Reading a nanobody interface, edit by edit

The starting design is a nanobody that sits against the edge of a strand and the neighbouring loops of a DUF3343 domain-containing protein from Tissierellia. Structures and binding outcomes here are all computed, and none has been tested experimentally. Residues are numbered sequentially along each chain, without an antibody numbering scheme.

Target: MEFDCIITFDTMSYVLKFEKVLKQNNIKVQLKPVPREFSSSCGTCGAIYSEDLEKALSICKSEKIRYDEIFQLNK

Starting nanobody: EVQLVESGGGVVQPGGSLRLSCVASRIPFSSRRFAWYRQTPGNQRDWLATITAKGTTYYADSVKGRFTVSRDNAKNTVYLQMNSLRPEDTALYYCRDRNTNYWGQGTLVTVSS

The predicted pose of the binder on its target:
């Protein structure tokens, strides 16, 4: 099953912390170059499964990780 | 220089509707991705909705089904139609050109009885 949810960030620091804390919580995550159609100031995004989005955002709130846009692909 | 000007904010009762406008200048509007955000005092800006150059839309769960983002390339304008407004929607609303990091000055929406 392919990752189908892209989360962008304003800074590289936030995307790196995002990966770290999601891995600590056993949530599958991959850092990828932001797809061309979603380009942003930070050129790296986090890719996750859509089913994990709610938990991932809850973790972002608790860890004070600022995310930007969320793209749920294929839905 | 790029300018983004939001308008359409105001005071409305709960359950009401407003349409916000964001007029852009000095950008190749039809090829750009735009997003709406809102901010309450003491809090960081929250992403609400995005519309791509091709017109594909994405929404934060908190506004999905109540807010609709749209664009009119002939008028260089992005719209945010807000329905079923709630007191927690009270905020300063911003639009943003997502290909660059330009922000508008915002338009205030107050939802109170």

The binder's R33, in CDR1, hydrogen bonds to the backbone of target E37, F38 and S39, lies against F38 and forms a salt bridge with E69. In CDR2, T50 meets target E69 and F71, while Y58 rests on F38 and F71. In CDR3, R96 pairs with target D10 and D68, and R98 with D68 and E69. Framework residues Y37, Q44 and W47 cover target R66 and the stretch from D68 to I70.

Every edit is made in the binder. Each candidate is built from and compared with the parent sequence, the best design up to that point.

What does R33G/N99E do to the starting design? Prediction: it weakens binding. The candidate has no reliable pose. Glycine removes the side chain that reached the target backbone and E69, while glutamate adds negative charge to CDR3, which faces an acidic patch. Either could be responsible.

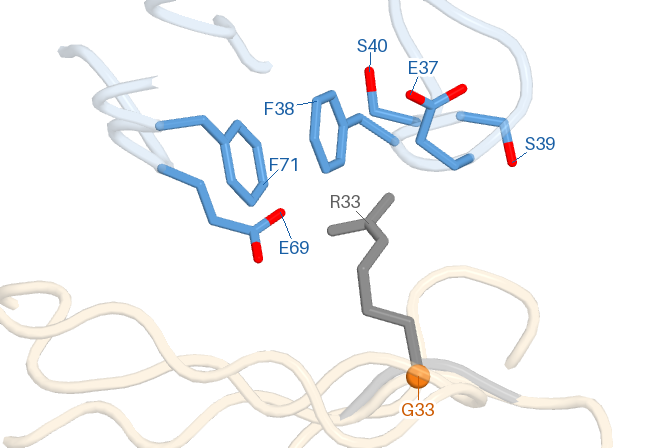
R33G overlaid on the parent's pose near target F38, S39 and E69, with the old side chain gray, the new one orange and target residues blue. In every panel, a dashed line is a polar contact in that particular model; the text follows the consensus of the predictions, so the two can differ.

How does S30K/T57K, in CDR1 and CDR2, fare? Prediction: it strengthens binding, and becomes the parent sequence. Neither position holds a steady target contact before or after, so direct contacts do not explain the gain. The pose shifts, however. Binder S31 gains hydrogen bonds to target S40, and R33 exchanges its bonds to the target backbone for one to S39.

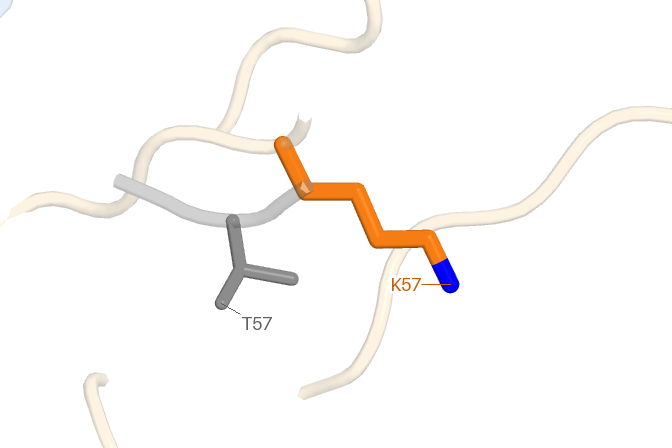
T57K, with no target residue near enough to draw.

What about T52V in CDR2? Prediction: it is advantageous, and is carried forward. Both threonine and valine lie against target F38. Valine keeps the branched shape but replaces a hydroxyl with a methyl, which probably suits the aromatic ring better.

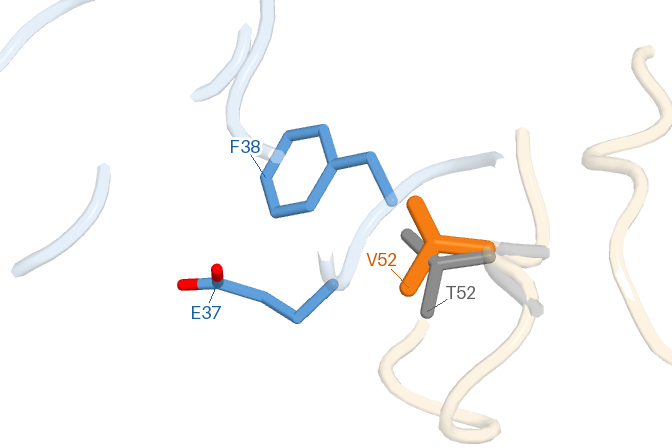
T52V beside target E37 and F38.

What happens with R33K? Prediction: it weakens binding sharply. Lysine still touches target F38 and S39 but loses the hydrogen bond to S39 and the salt bridge with E69. The pose moves, and binder S31 lets go of target S40. Positive charge alone seems insufficient, perhaps because arginine's longer, forked tip can serve both partners.

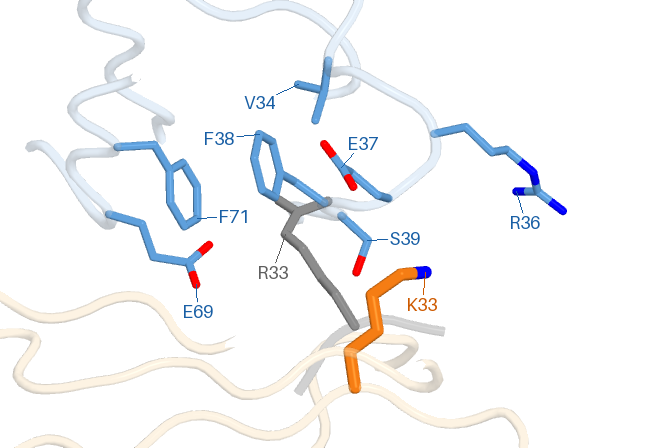
R33K among target F38, S39 and E69.

How does T50D compare? Prediction: it is highly damaging. No dependable placement emerges. Threonine hydrogen bonded to target E69 and leaned on F71, whereas aspartate would likely repel the first and offer little to the second.

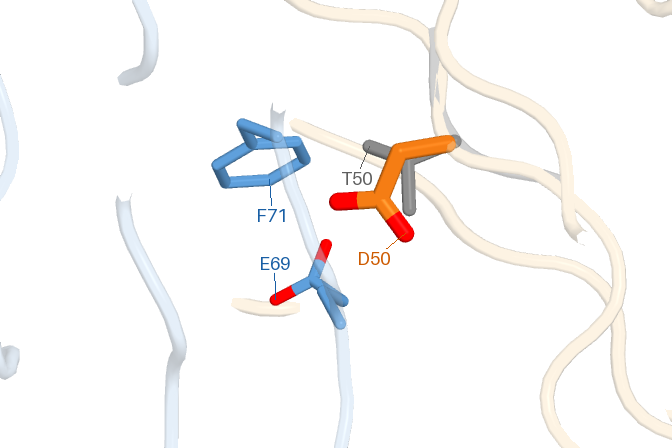
T50D overlaid on the parent's pose, with target E69 and F71.

What comes of S31L/R33F/V52Y/A53H? Prediction: binding is much weaker. The model cannot settle on a complex. In the parent, S31 and A53 make backbone hydrogen bonds with target S40 and F38, respectively, and V52 touches F38. Larger side chains may crowd this close approach, and phenylalanine cannot reproduce the polar bonds of R33. The individual effects cannot be separated.

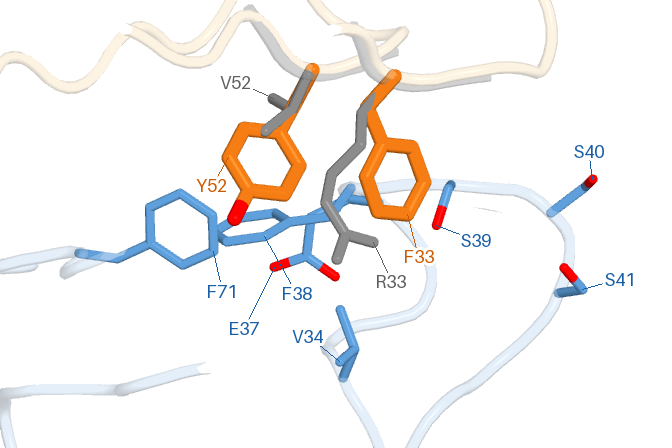
R33F and V52Y overlaid on the parent's pose, near target F38, S39 and F71.

And Y58R? Prediction: it weakens binding greatly. The tyrosine ring lay against target F38, F71 and L73, and with arginine the pose becomes uncertain. A flexible, charged side chain is probably a poor match for that hydrophobic cluster.

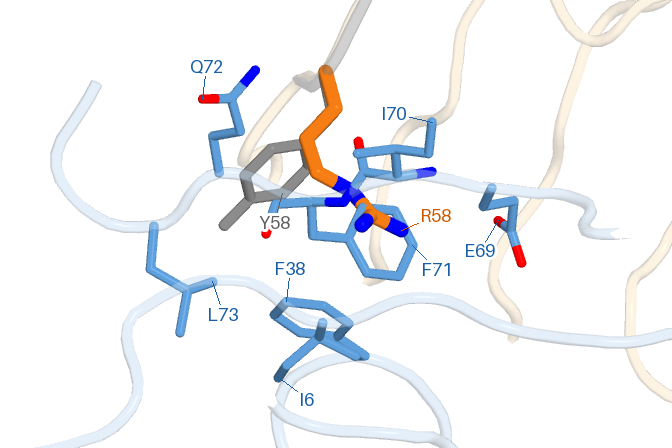
Y58R overlaid on the parent's pose, facing target F38, F71 and L73.

Where does S31N/R33K/V52E/N99Y lead? Prediction: it is severely damaging. No trustworthy pose is found. The candidate includes R33K, already costly alone, and puts a charge where valine met target F38. It also replaces the binder residues bonded to target S40 and S41, so several causes are plausible.

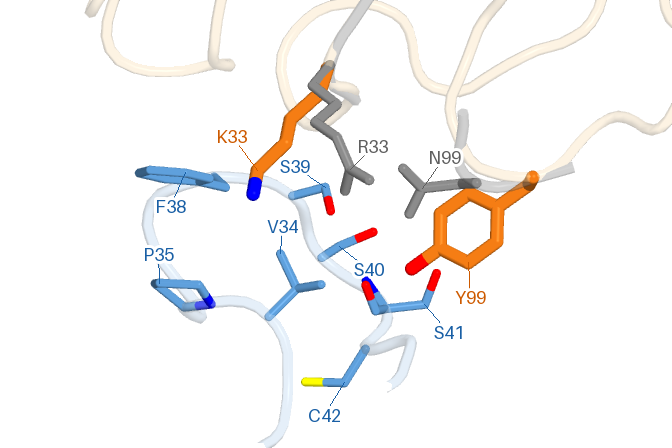
R33K and N99Y overlaid on the parent's pose, near target F38 through S41.

What is the effect of R98H/N99S in CDR3? Prediction: binding weakens substantially. R98 formed salt bridges with target D68 and E69 and hydrogen bonded to the F9 backbone. Histidine, shorter and mostly neutral, holds only E69, and serine drops N99's bond to target S41. As the pose shifts, binder S31 and A53 lose their hydrogen bonds too. The missing arginine is a likely cause, though it is not tested alone.

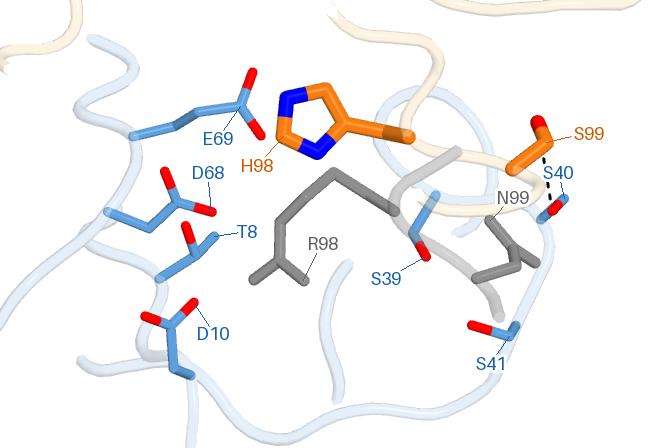
R98H and N99S with target D10, S41, D68 and E69.

What does V52S do? Prediction: it is very damaging. Serine makes no lasting contact where valine touched target F38. The binder repositions, and although R33 gains a bond to the target F38 backbone, it loses S39, and S31 loses S40. Together with T52V, this suggests that the position needs enough nonpolar bulk to reach the ring.

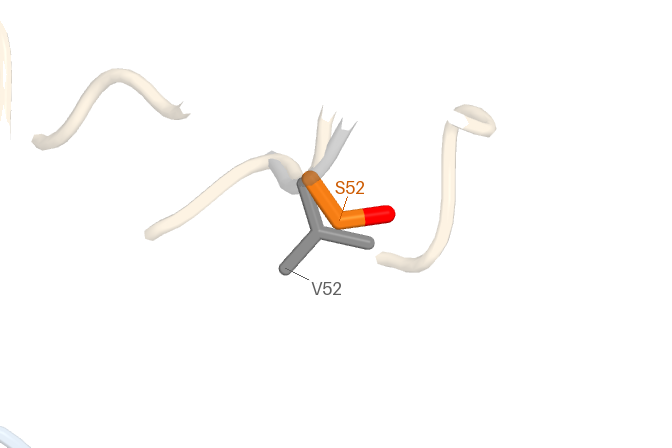
V52S, with the old binder overlaid on the new pose and no target residue close enough to draw.

How does S31G/A53R/R96N/N99F turn out? Prediction: it weakens binding by a wide margin. G31 no longer holds target S40, and R53 only grazes R36 and E37, where alanine had a backbone bond to F38. N96 gives up the salt bridges with target D10 and D68. F99 does rest against target S40 and S41, but that apparently cannot offset the lost polar contacts.

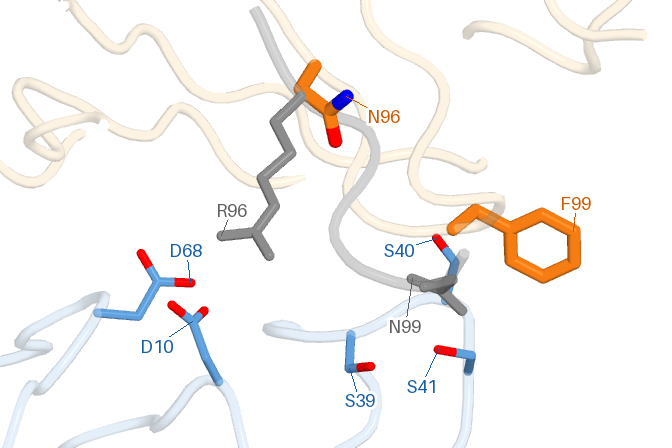
N99F and R96N with target D10, S40, S41 and D68.

What about T50N/Y58K? Prediction: it is strongly damaging. The binder's placement is unresolved. Both original residues touched target F71, and the edits remove threonine's methyl and tyrosine's ring together. The result echoes Y58R, although asparagine may contribute.

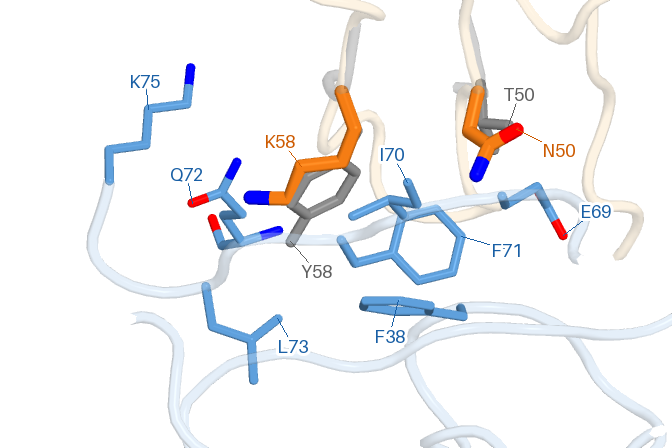
Y58K and T50N overlaid on the parent's pose, near target F38, E69, F71 and L73.

What follows from S31R/T50S/R96G/R98I? Prediction: binding is far weaker. There is no credible pose to inspect. Both CDR3 arginines that paired with target D10, D68 and E69 are gone, a plausible reason, but the residues meeting target S40 and F71 change as well.

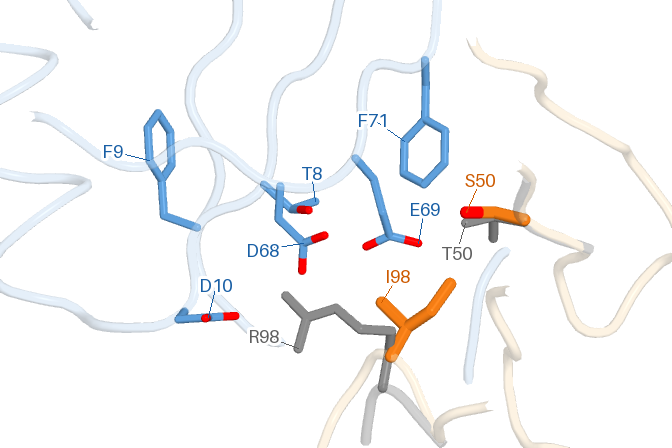
R98I and T50S overlaid on the parent's pose, with target D10, D68, E69 and F71.

How does Y58H do? Prediction: it weakens binding. Histidine keeps the contact with target F71 but loses F38 and L73. The penalty is milder than with arginine, suggesting that a ring helps, though this one is too small or polar to span the cluster.

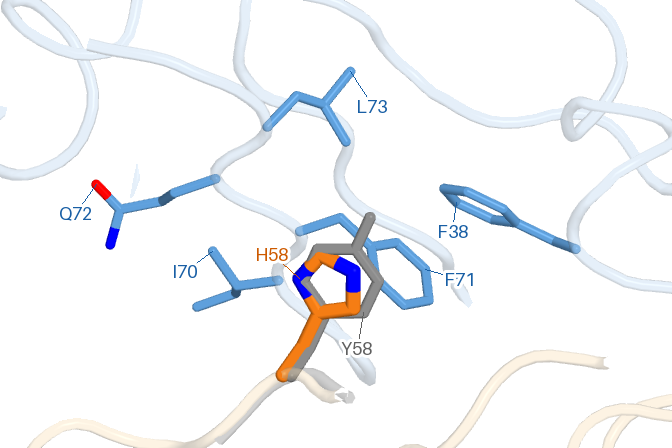
Y58H facing target F38, F71 and L73.

What does R32H/A35N/Y58F/N99S bring? Prediction: it strengthens binding, and becomes the parent sequence. A35 only brushed target E69, whereas N35 sits against it and forms a hydrogen bond, even as binder T50 eases away from it. F58 keeps target F38, F71 and L73, so these contacts do not need tyrosine's hydroxyl. H32, like the arginine before it, hardly meets the target, and S99 gives up the bond to S41. The new bond and the less polar ring may both help, but no edit is isolated.

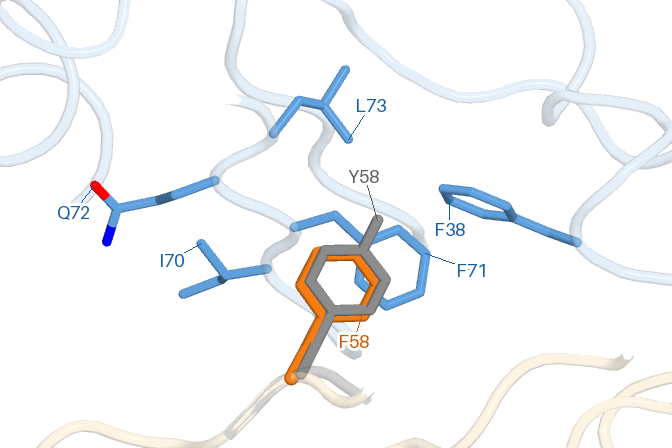
Y58F facing target F38, F71 and L73.

On this parent, what does F58V do? Prediction: it is markedly damaging. Valine touches target F71 but no longer F38 or L73. It is hydrophobic, yet apparently too short to cover the patch.

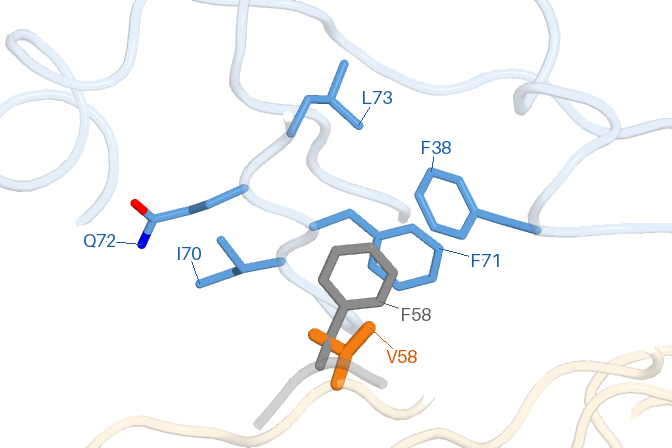
F58V near target F38, F71 and L73.

And F58L? Prediction: it weakens binding considerably. Leucine reaches target F38 and F71 but misses L73. Binder D61 gains a hydrogen bond to target Q72, while R33 loses S39 and S31 loses its backbone bond to S40. A broad, flat ring seems to seat the binder in a way that leucine cannot.

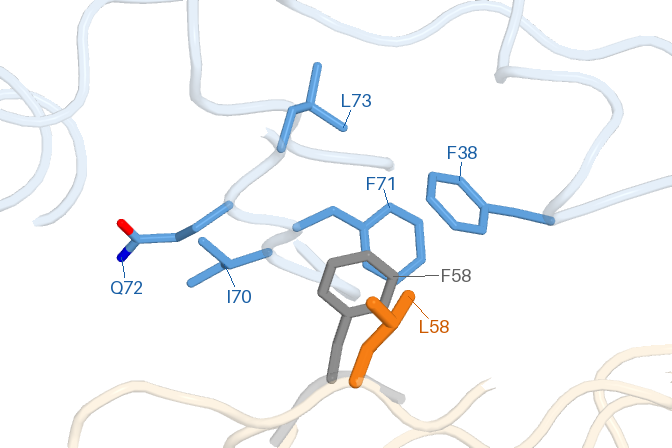
F58L near target F38, F71 and L73.

What happens with N35A/V52T/F58Y/S99N? Prediction: binding is greatly weakened. Each edit restores a starting residue. A35 loses the hydrogen bond to target E69, T52 only skims F38, and Y58 misses L73. N99 merely brushes target S39, and binder R98 loses its links to F9 and D10. The drop fits the earlier gains, without showing which reversal matters most.

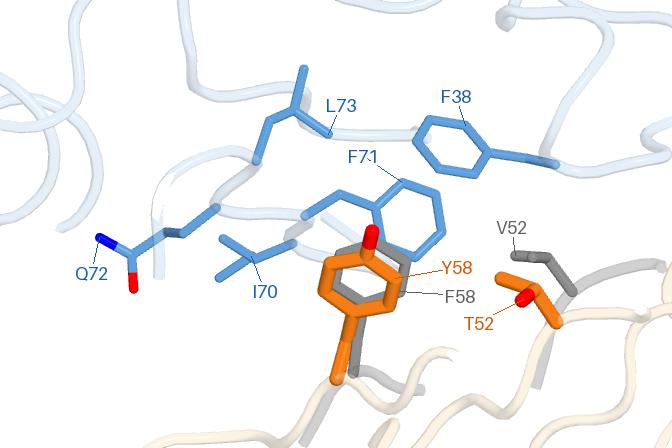
F58Y and V52T, with target F38, F71 and L73.

The best design carries S30K/R32H/A35N/T52V/T57K/Y58F/N99S. It has a confidently modelled interface and is predicted to bind far better than the start.

Final nanobody: EVQLVESGGGVVQPGGSLRLSCVASRIPFKSHRFNWYRQTPGNQRDWLATIVAKGTKFYADSVKGRFTVSRDNAKNTVYLQMNSLRPEDTALYYCRDRSTNYWGQGTLVTVSS

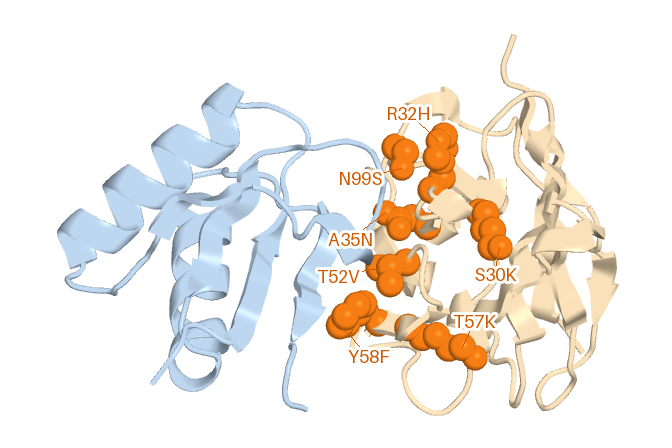
The whole final complex, with the target pale blue, the binder pale orange and side chains that differ from the start shown as orange spheres.

The predictions favor a binder that serves both an acidic and a hydrophobic patch on this target. For target D10, D68 and E69, they favor arginines at binder positions 33, 96 and 98, with the clearest evidence at 33, and neutral hydrogen bonders such as N35 and T50. For target F38, F71 and L73, they favor a six-membered aromatic ring at 58, phenylalanine in the best design, with a compact nonpolar valine at 52 against F38.

Around these patches, the favored designs keep small residues at binder 31 and 53, whose backbones bond to target S40 and F38, along with framework Y37, Q44 and W47, which were never varied. The predictions argue against an acid at binder 50, lysine at 33, a small polar residue at 52, a charged, smaller or aliphatic side chain at 58, and combinations that strip the CDR3 arginines.